Q: What surface of the target, alanine--tRNA ligase, does this 70-residue minibinder cover?

The target sequence is: MFKGGLADHAEATTSLHTATHLLQAALRKALNDDGIAQKGSNITAERLRFDFSFPRKLTREELDETERLVNEAIERDLPVTCDEMTVDEAKAKGAIGLFESKYGSRVKVYTMGDFSCEICGGPHAERTGSLGKFKIIKEEASSAGVRRIKAVLIK

The starting binder is: SRRERLLSLREKLKDVFEDIDPEWFFGSSKEDKEIFLEWIVEVGQRRGIDISKEEAYEVLQMIYEEYKAQ

Predicted complex (target, then binder):
């Protein structure tokens, strides 16, 4: 069996991309901060790296709760759905996104059950249950007021 | 030697080991430590680098001892 081909990398990267959406939603919940904004992202076939606005280092308890929430969302096997709509419609639904200045434009909005709703071009997994187990492997400063989480999925 | 092999693995997977916080790893439960080690082994397999969970643990221990010695 051939491993590490383009199809395997695409599936791994897609799974981590979906996990990034779960992570952002989980952080907002665990930190009780709906003002958390993505400041950057880098996803390889092996791990995700997510940068976000937050004024301090997270505690062990906060990281554990974040991790628990992501894994809970995975265990619920939530459907991942995609709807196309205008940016204004996406905002009215409460979708999170960086595509704020182009009103009238059509965007894809990915919804993961009742847990996450974001403007995103995709691709994503079809259901959260296929992601495997989520593990945070590092939390560190990226720059002033910006934290960085590195995380992985294990099947 | 065993140490020479561990240093070679550490360099070959430098980015992998740098992505892991050693205090986070060694402060984790046995079950959570297994998750980190499993990930390191899976990355090794994907890249054609033969590393066992025992070897990954020993590299992390080497890194952690360096951290504590500062």
């Amino acid at each position: 069996m051939f491993k590490g081909g383009l199809a395997d990398h695409a599936e791994a990267t897609t799974s981590l991309h979906t996990a990034t959406h779960l992570l952002q939603a989980a952080l907002r919940k665990a930190l009780n901060d709906d003002g958390i904004a993505q400041k950057g992202s880098n996803i390889t076939a092996e791990r995700l790296r997510f940068d976000f606005s937050f004024p301090r280092k997270l505690t062990r308890e906060e990281l554990d709760e974040t991790e628990r929430l992501v894994n809970e969302a995975i265990e619920r096997d939530l459907p991942v759905t995609c709807d196309e709509m205008t940016v204004d419609e996406a905002k009215a639904k409460g979708a999170i996104g960086l595509f704020e200045s182009k009103y009238g434009s059509r965007v894809k909005v990915y919804t993961m059950g009742d847990f996450s709703c974001e403007i995103c071009g995709g691709p994503h997994a079809e259901r959260t249950g296929s992601l495997g187990k989520f593990k945070i492997i590092k939390e560190e400063a990226s720059s002033a007021g910006v934290r960085r989480i590195k995380a992985v999925l294990i099947k | 030697s065993r140490r020479e092999r561990l240093l070679s693995l550490r360099e070959k997977l430098k980015d992998v080991f740098e992505d892991i916080d050693p205090e986070w790893f060694f402060g984790s439960s046995k079950e959570d430590k297994e998750i980190f080690l499993e990930w390191i082994v899976e990355v090794g397999q994907r890249r054609g680098i033969d590393i066992s969970k025992e070897e990954a643990y020993e590299v992390l221990q080497m890194i952690y001892e360096e951290y504590k010695a500062q």

A: It covers strands bearing the target's hydrophobic Ile137, Val152 and Ile154, flanked by lysines. Beside them lie a target loop with Glu46 and Arg47 and a helix with Arg60 and Leu63. All structures and outcomes here are computed predictions, not experimental measurements.

Q: What does the first round, D19Q, do?

A: Predicted affinity falls sharply. Asp19, in the binder's first helix, forms salt bridges with target Arg47 and Lys150. Glutamine still touches them and hydrogen-bonds to that arginine, but lacks the charge, a likely cause of the loss. Binder Ile20 also leaves target Ile137.

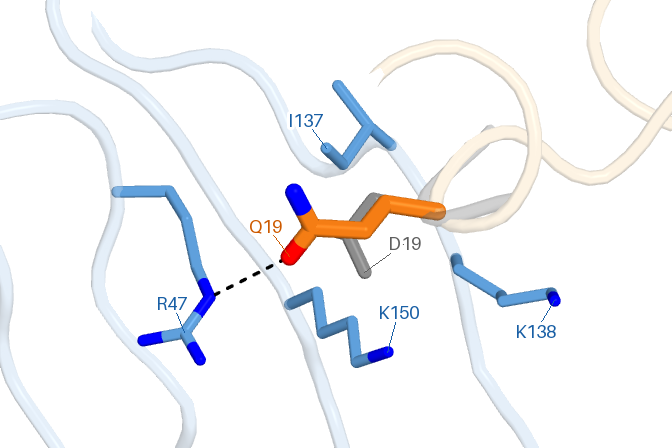
D19Q near target Arg47 and Lys150, with the old side chain gray, the new one orange and target residues blue. In every panel, a dashed line is a polar contact in that particular model; the text counts only contacts that most of the models share.

Q: And D19N?

A: It ranks far worse than the start. Asparagine matches aspartate's size but offers a hydrogen bond to target Lys150 in place of the salt bridges, again suggesting that charge matters.

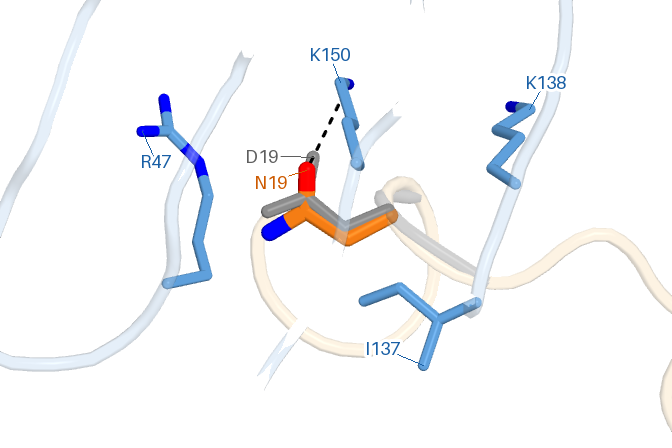
D19N beside target Arg47 and Lys150.

Q: How does I35K fare?

A: A much weaker binder is expected. Ile35, in the binder's third helix, rests against target Lys133 and Lys135, whereas lysine contacts target Ile154, perhaps repelled by those like charges. Binder Ile20, Trp24 and Glu38 lose contacts too.

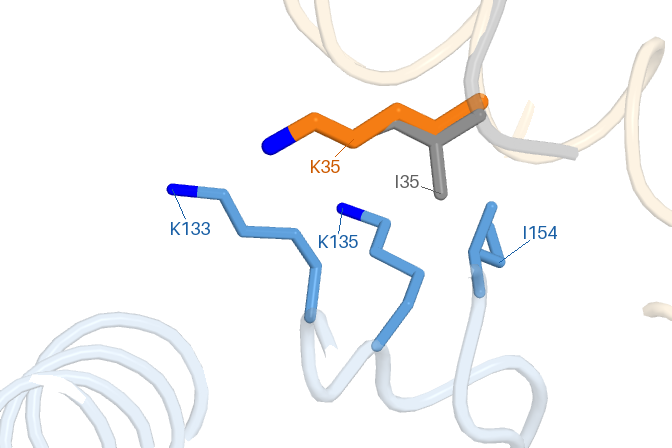
I35K among target Lys133, Lys135 and Ile154.

Q: What about D19E?

A: Predicted affinity drops steeply. Glutamate keeps the salt bridges to target Arg47 and Lys150, but binder Ile20 loses target Ile137. Charge alone seems insufficient, and the longer side chain may disturb the local fit.

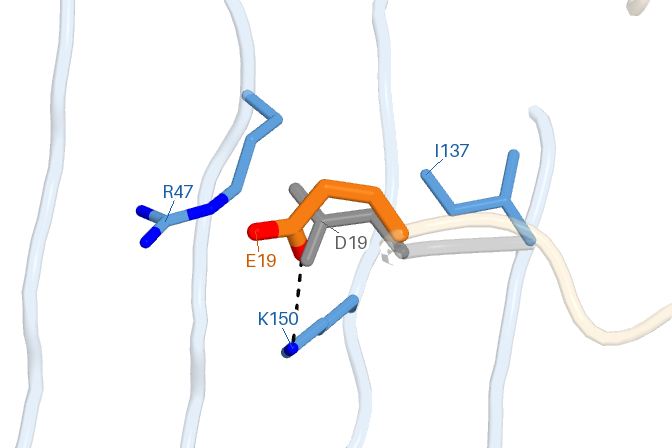
D19E with target Arg47, Ile137 and Lys150.

Q: What comes of I20Q/E38S/R46Q?

A: The combination ranks far worse. Originally, binder Ile20 lies against target Ile137, binder Glu38 against target Ile154, and binder Arg46 against target His9 and Glu46. The variant cannot be placed reliably on the target, so its contacts are unknown, and no single substitution can be blamed.

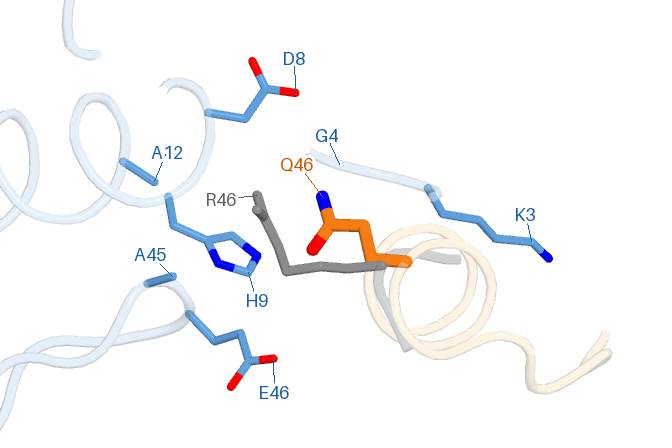
R46Q near target His9 and Glu46.

Q: And R46L alone?

A: This too ranks far below the start. Leucine in the third helix hardly reaches target His9 and Glu46, and binder Ile20 loses target Ile137. Arginine's length and charge probably suit this polar edge better.

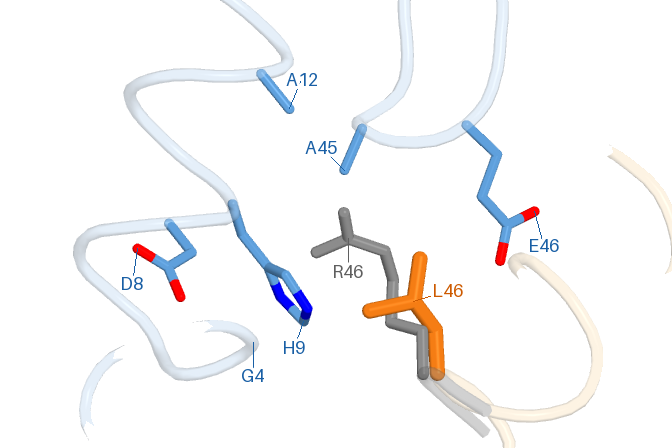
R46L near target His9 and Glu46.

Q: What happens with W24Y?

A: Predicted affinity rises, making this the best design so far. In the binder's second helix, tryptophan contacts target Arg60, Leu63 and Ile137 and hydrogen-bonds to the Ile136 backbone. Tyrosine sits against target Arg60, Leu63 and Ile136, with a backbone hydrogen bond to Arg60. The smaller ring may fit more comfortably between helix and strand.

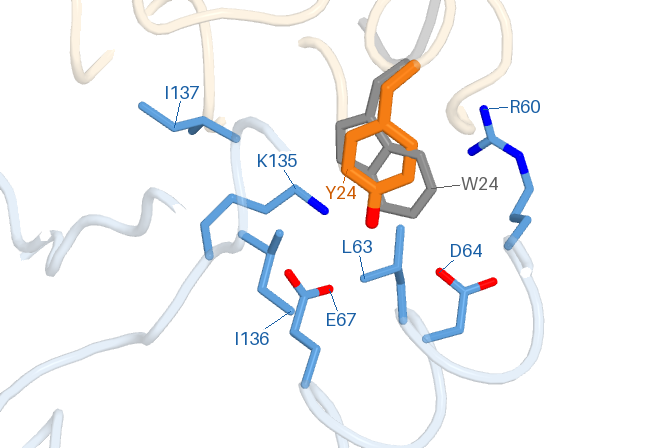
W24Y among target Arg60, Leu63, Ile136 and Ile137.

Q: With W24Y carried forward, what does D19W do?

A: It is expected to be a far weaker binder. Tryptophan lies across target Arg47, Ile137 and Lys150, but the salt bridges vanish, as does binder Ile20's contact with target Ile137. Bulk apparently cannot replace charge pairing.

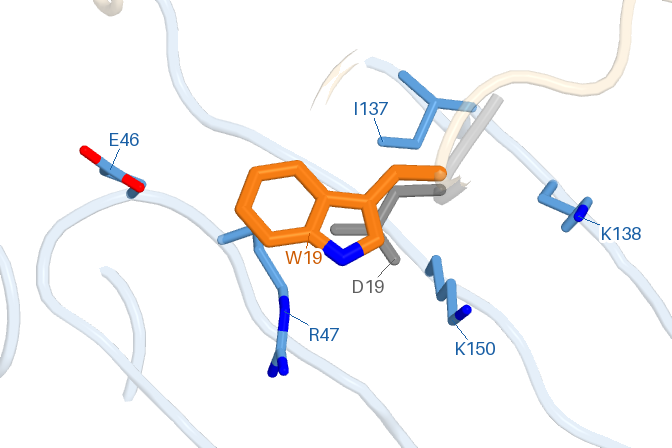
D19W against target Arg47, Ile137 and Lys150.

Q: How about I35L/F36I/E42W?

A: It ranks better, and these third-helix substitutions join W24Y in the best design so far. Binder Leu35 keeps target Lys133 and trades Lys135 for Ile154. Binder Ile36 touches target Lys135 and Ile137, as phenylalanine does. Binder Trp42 leans on target Glu46, where the glutamate it replaces only grazes target Ile154.

Elsewhere, binder Tyr24 and Ser28 gain hydrogen bonds to target Lys135 and Arg60 respectively, and binder Arg46 gains a salt bridge to target Glu46, while some packing on target Ile136 and Ile154 is lost. The credit cannot be assigned to any one substitution.

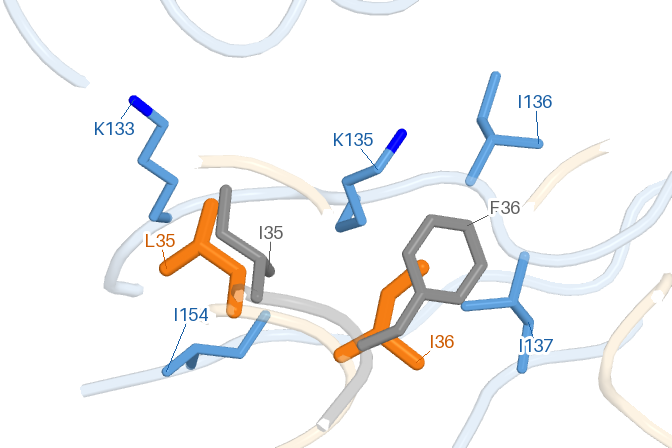
I35L/F36I beside target Lys133, Lys135, Ile137 and Ile154.

Q: What does S28Q do to that design?

A: Predicted affinity is about unchanged, so serine stays. In this binder loop, glutamine swaps a hydrogen bond to target Arg60 for one to target Lys135, which loses its bond to binder Tyr24. Gains and losses may cancel.

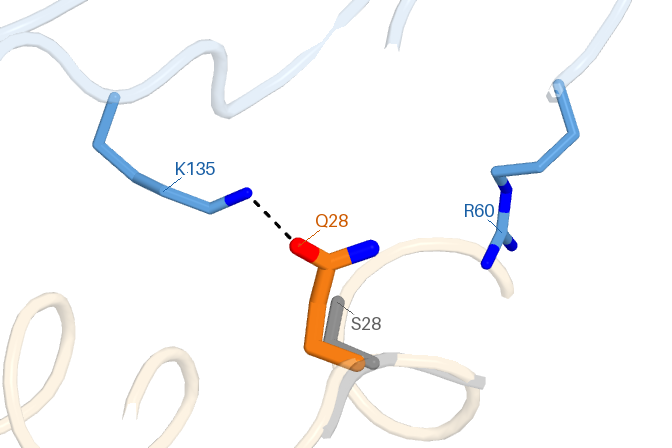
S28Q with target Arg60 and Lys135.

Q: And E18Q/I20F/L35V?

A: That set ranks far worse. Binder Gln18 keeps the backbone hydrogen bond to target Lys138, and binder Phe20 still meets target Ile137, but binder Val35 loses target Lys133. Despite new contacts elsewhere, binder Tyr24 and Ile36 also lose target Ile137. Poorer packing is plausible, though the individual effects cannot be separated.

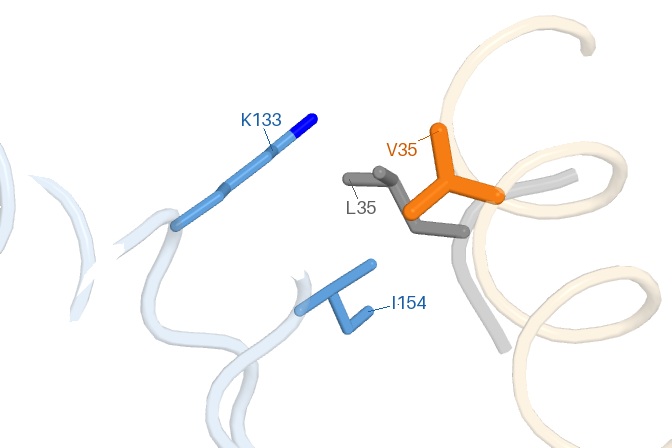
L35V near target Lys133 and Ile154.

Q: What is the result of I36Y/W39M/W42V?

A: Predicted affinity falls a long way. Binder Tyr36 adds a hydrogen bond to the target's Ile136 backbone. However, binder Trp39 spans target Glu46, Ile137 and Val152 and hydrogen-bonds to the Glu46 backbone, while methionine retains only Val152. Binder Val42 makes no lasting contact, and binder Arg46 loses its salt bridge. Together, the changes probably loosen the hold on the target loop.

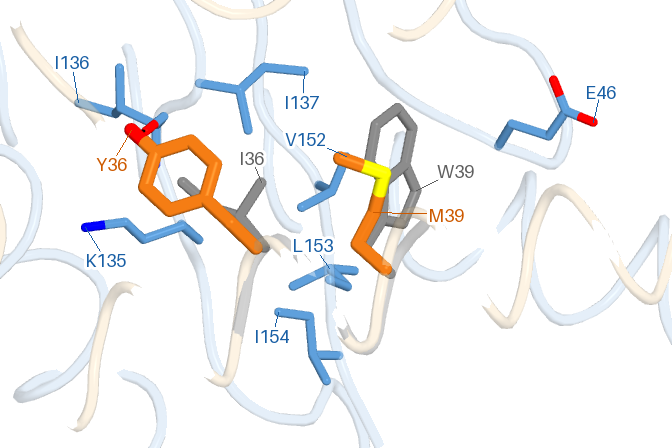
I36Y/W39M with target Glu46, Ile136, Ile137 and Val152.

Q: How does E38D compare?

A: It ranks about level and is not kept. Either acidic side chain only brushes target Ile154, so little changes at the interface.

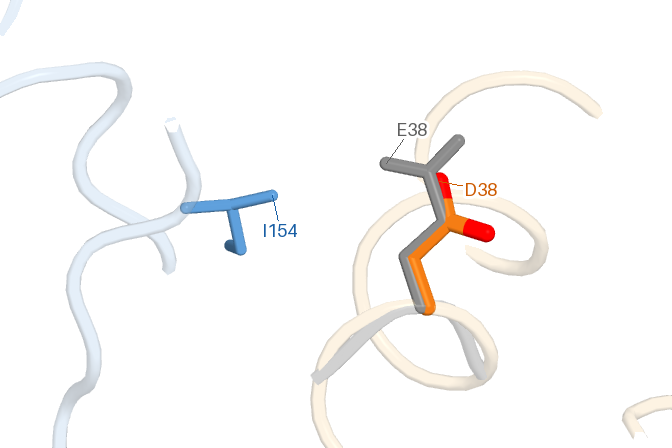
E38D near target Ile154.

Q: What about E18L/Y24E/E38R?

A: A much weaker binder is predicted. Binder Leu18 keeps the backbone bond to target Lys138, and binder Arg38 reaches target Ile154 and the Lys155 backbone. Binder Glu24 forms a salt bridge with target Arg60 but gives up tyrosine's packing and hydrogen bond. Binder Asp19 loses its bridge to target Arg47, and binder Ile20 and Asp21 lose their links to target Ile137. The new contacts apparently fail to compensate.

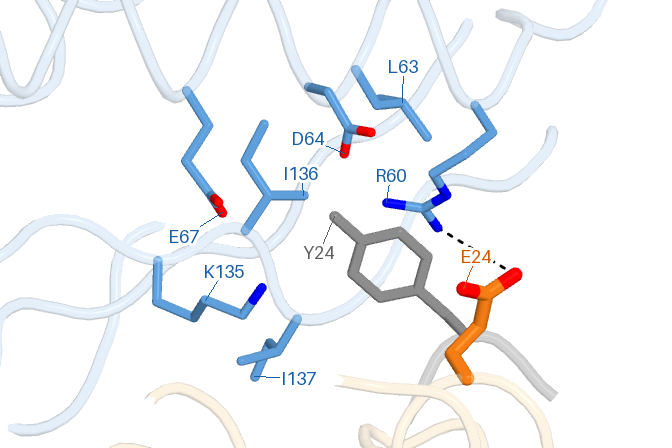
Y24E among target Arg60, Leu63, Lys135 and Ile137.

Q: And the round with E18Q/Y24F/V43S?

A: It ranks far worse. Binder Gln18 preserves its backbone bond. Binder Phe24 contacts target Arg60, Ile136 and Ile137, but loses Leu63 and has no hydroxyl to offer Lys135. Binder Ser43 scarcely meets target Glu46, which valine rests against. Either loss could contribute.

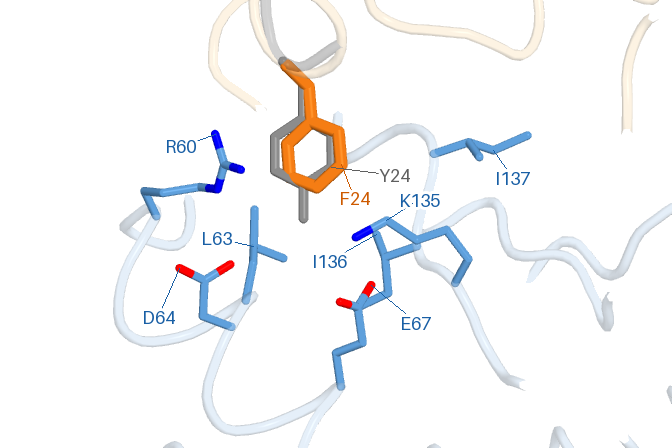
Y24F with target Arg60, Leu63, Lys135 and Ile137.

Q: What does D19W do in the best design so far?

A: Predicted affinity falls. Tryptophan again replaces the salt bridges to target Arg47 and Lys150 with packing, and binder Tyr24 loses target Ile137. This basic patch still appears to prefer aspartate.

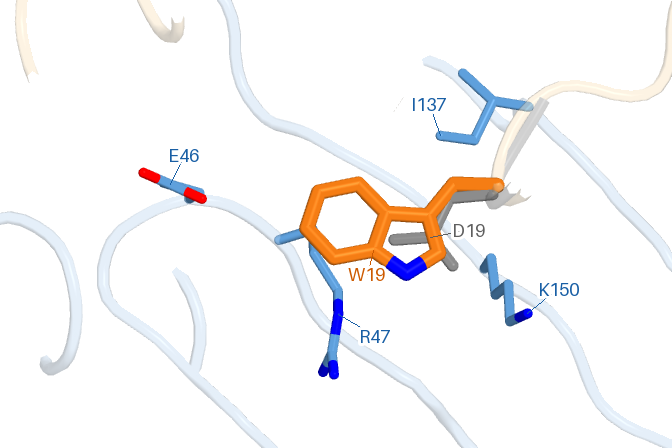
D19W beside target Arg47 and Lys150.

Q: How does D21Y fare?

A: It is expected to be a far weaker binder. This binder loop position keeps its main-chain hydrogen bond with target Ile137 and its contact with target Lys138, so local contacts do not explain the drop. Binder Tyr24 and Ser28 lose their hydrogen bonds, hinting at an indirect effect.

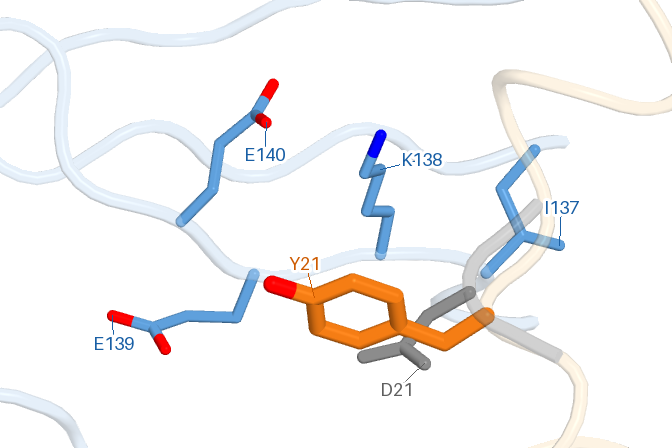
D21Y near target Ile137, Lys138, Glu139 and Glu140.

Q: And G27A?

A: The ranking hardly moves, and glycine stays. In the second helix, alanine loses glycine's backbone hydrogen bond to target Arg60. Binder Ser28 also loses its bond to that arginine, and binder Tyr24 its contact with target Ile137. The contacts do not show why this costs so little.

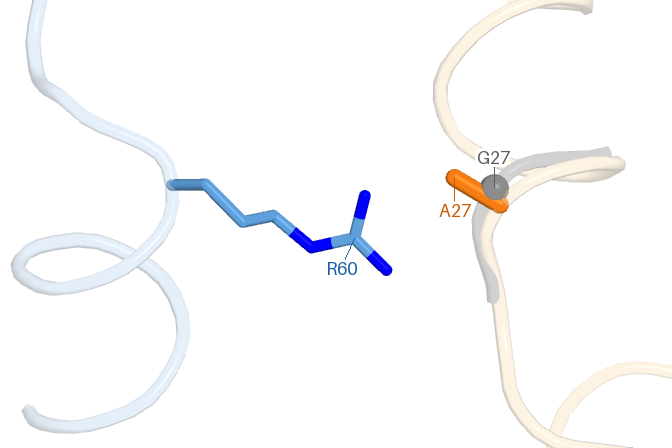
G27A beside target Arg60.

Q: Which design is best overall?

A: The one carrying W24Y/I35L/F36I/E42W, which ranks far better than the start and has a confidently predicted interface.

Its sequence is: SRRERLLSLREKLKDVFEDIDPEYFFGSSKEDKELILEWIVWVGQRRGIDISKEEAYEVLQMIYEEYKAQ

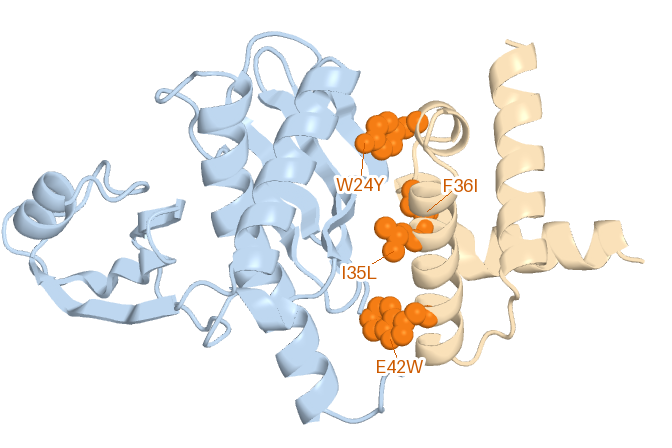
The final complex, with the target pale blue, the binder pale orange and the W24Y/I35L/F36I/E42W side chains as orange spheres.

Q: What does this target want from a binder?

A: The predictions favor a short acidic side chain at binder position 19, facing target Arg47 and Lys150, and tyrosine at 24, combining packing near target Arg60 and Leu63 with a hydrogen bond to Lys135. They favor hydrophobic cover of the target strands by binder Ile20, Leu35, Ile36 and Trp39, with Asp21 pairing along the target backbone. Around target Glu46, the preferred arrangement has binder Trp39, Trp42, Val43, Arg46 and Arg47 supplying packing and positive charge. Several of these preferences rest only on combined substitutions, and binder Arg47 is never varied.

Binder positions 27, 28 and 38 tolerate the single substitutions tried, without gain. The predictions disfavor neutral or longer residues at 19, tyrosine at 21, lysine at 35, leucine at 46, and combinations that strip the aromatic side chains from 24 or from 39 and 42.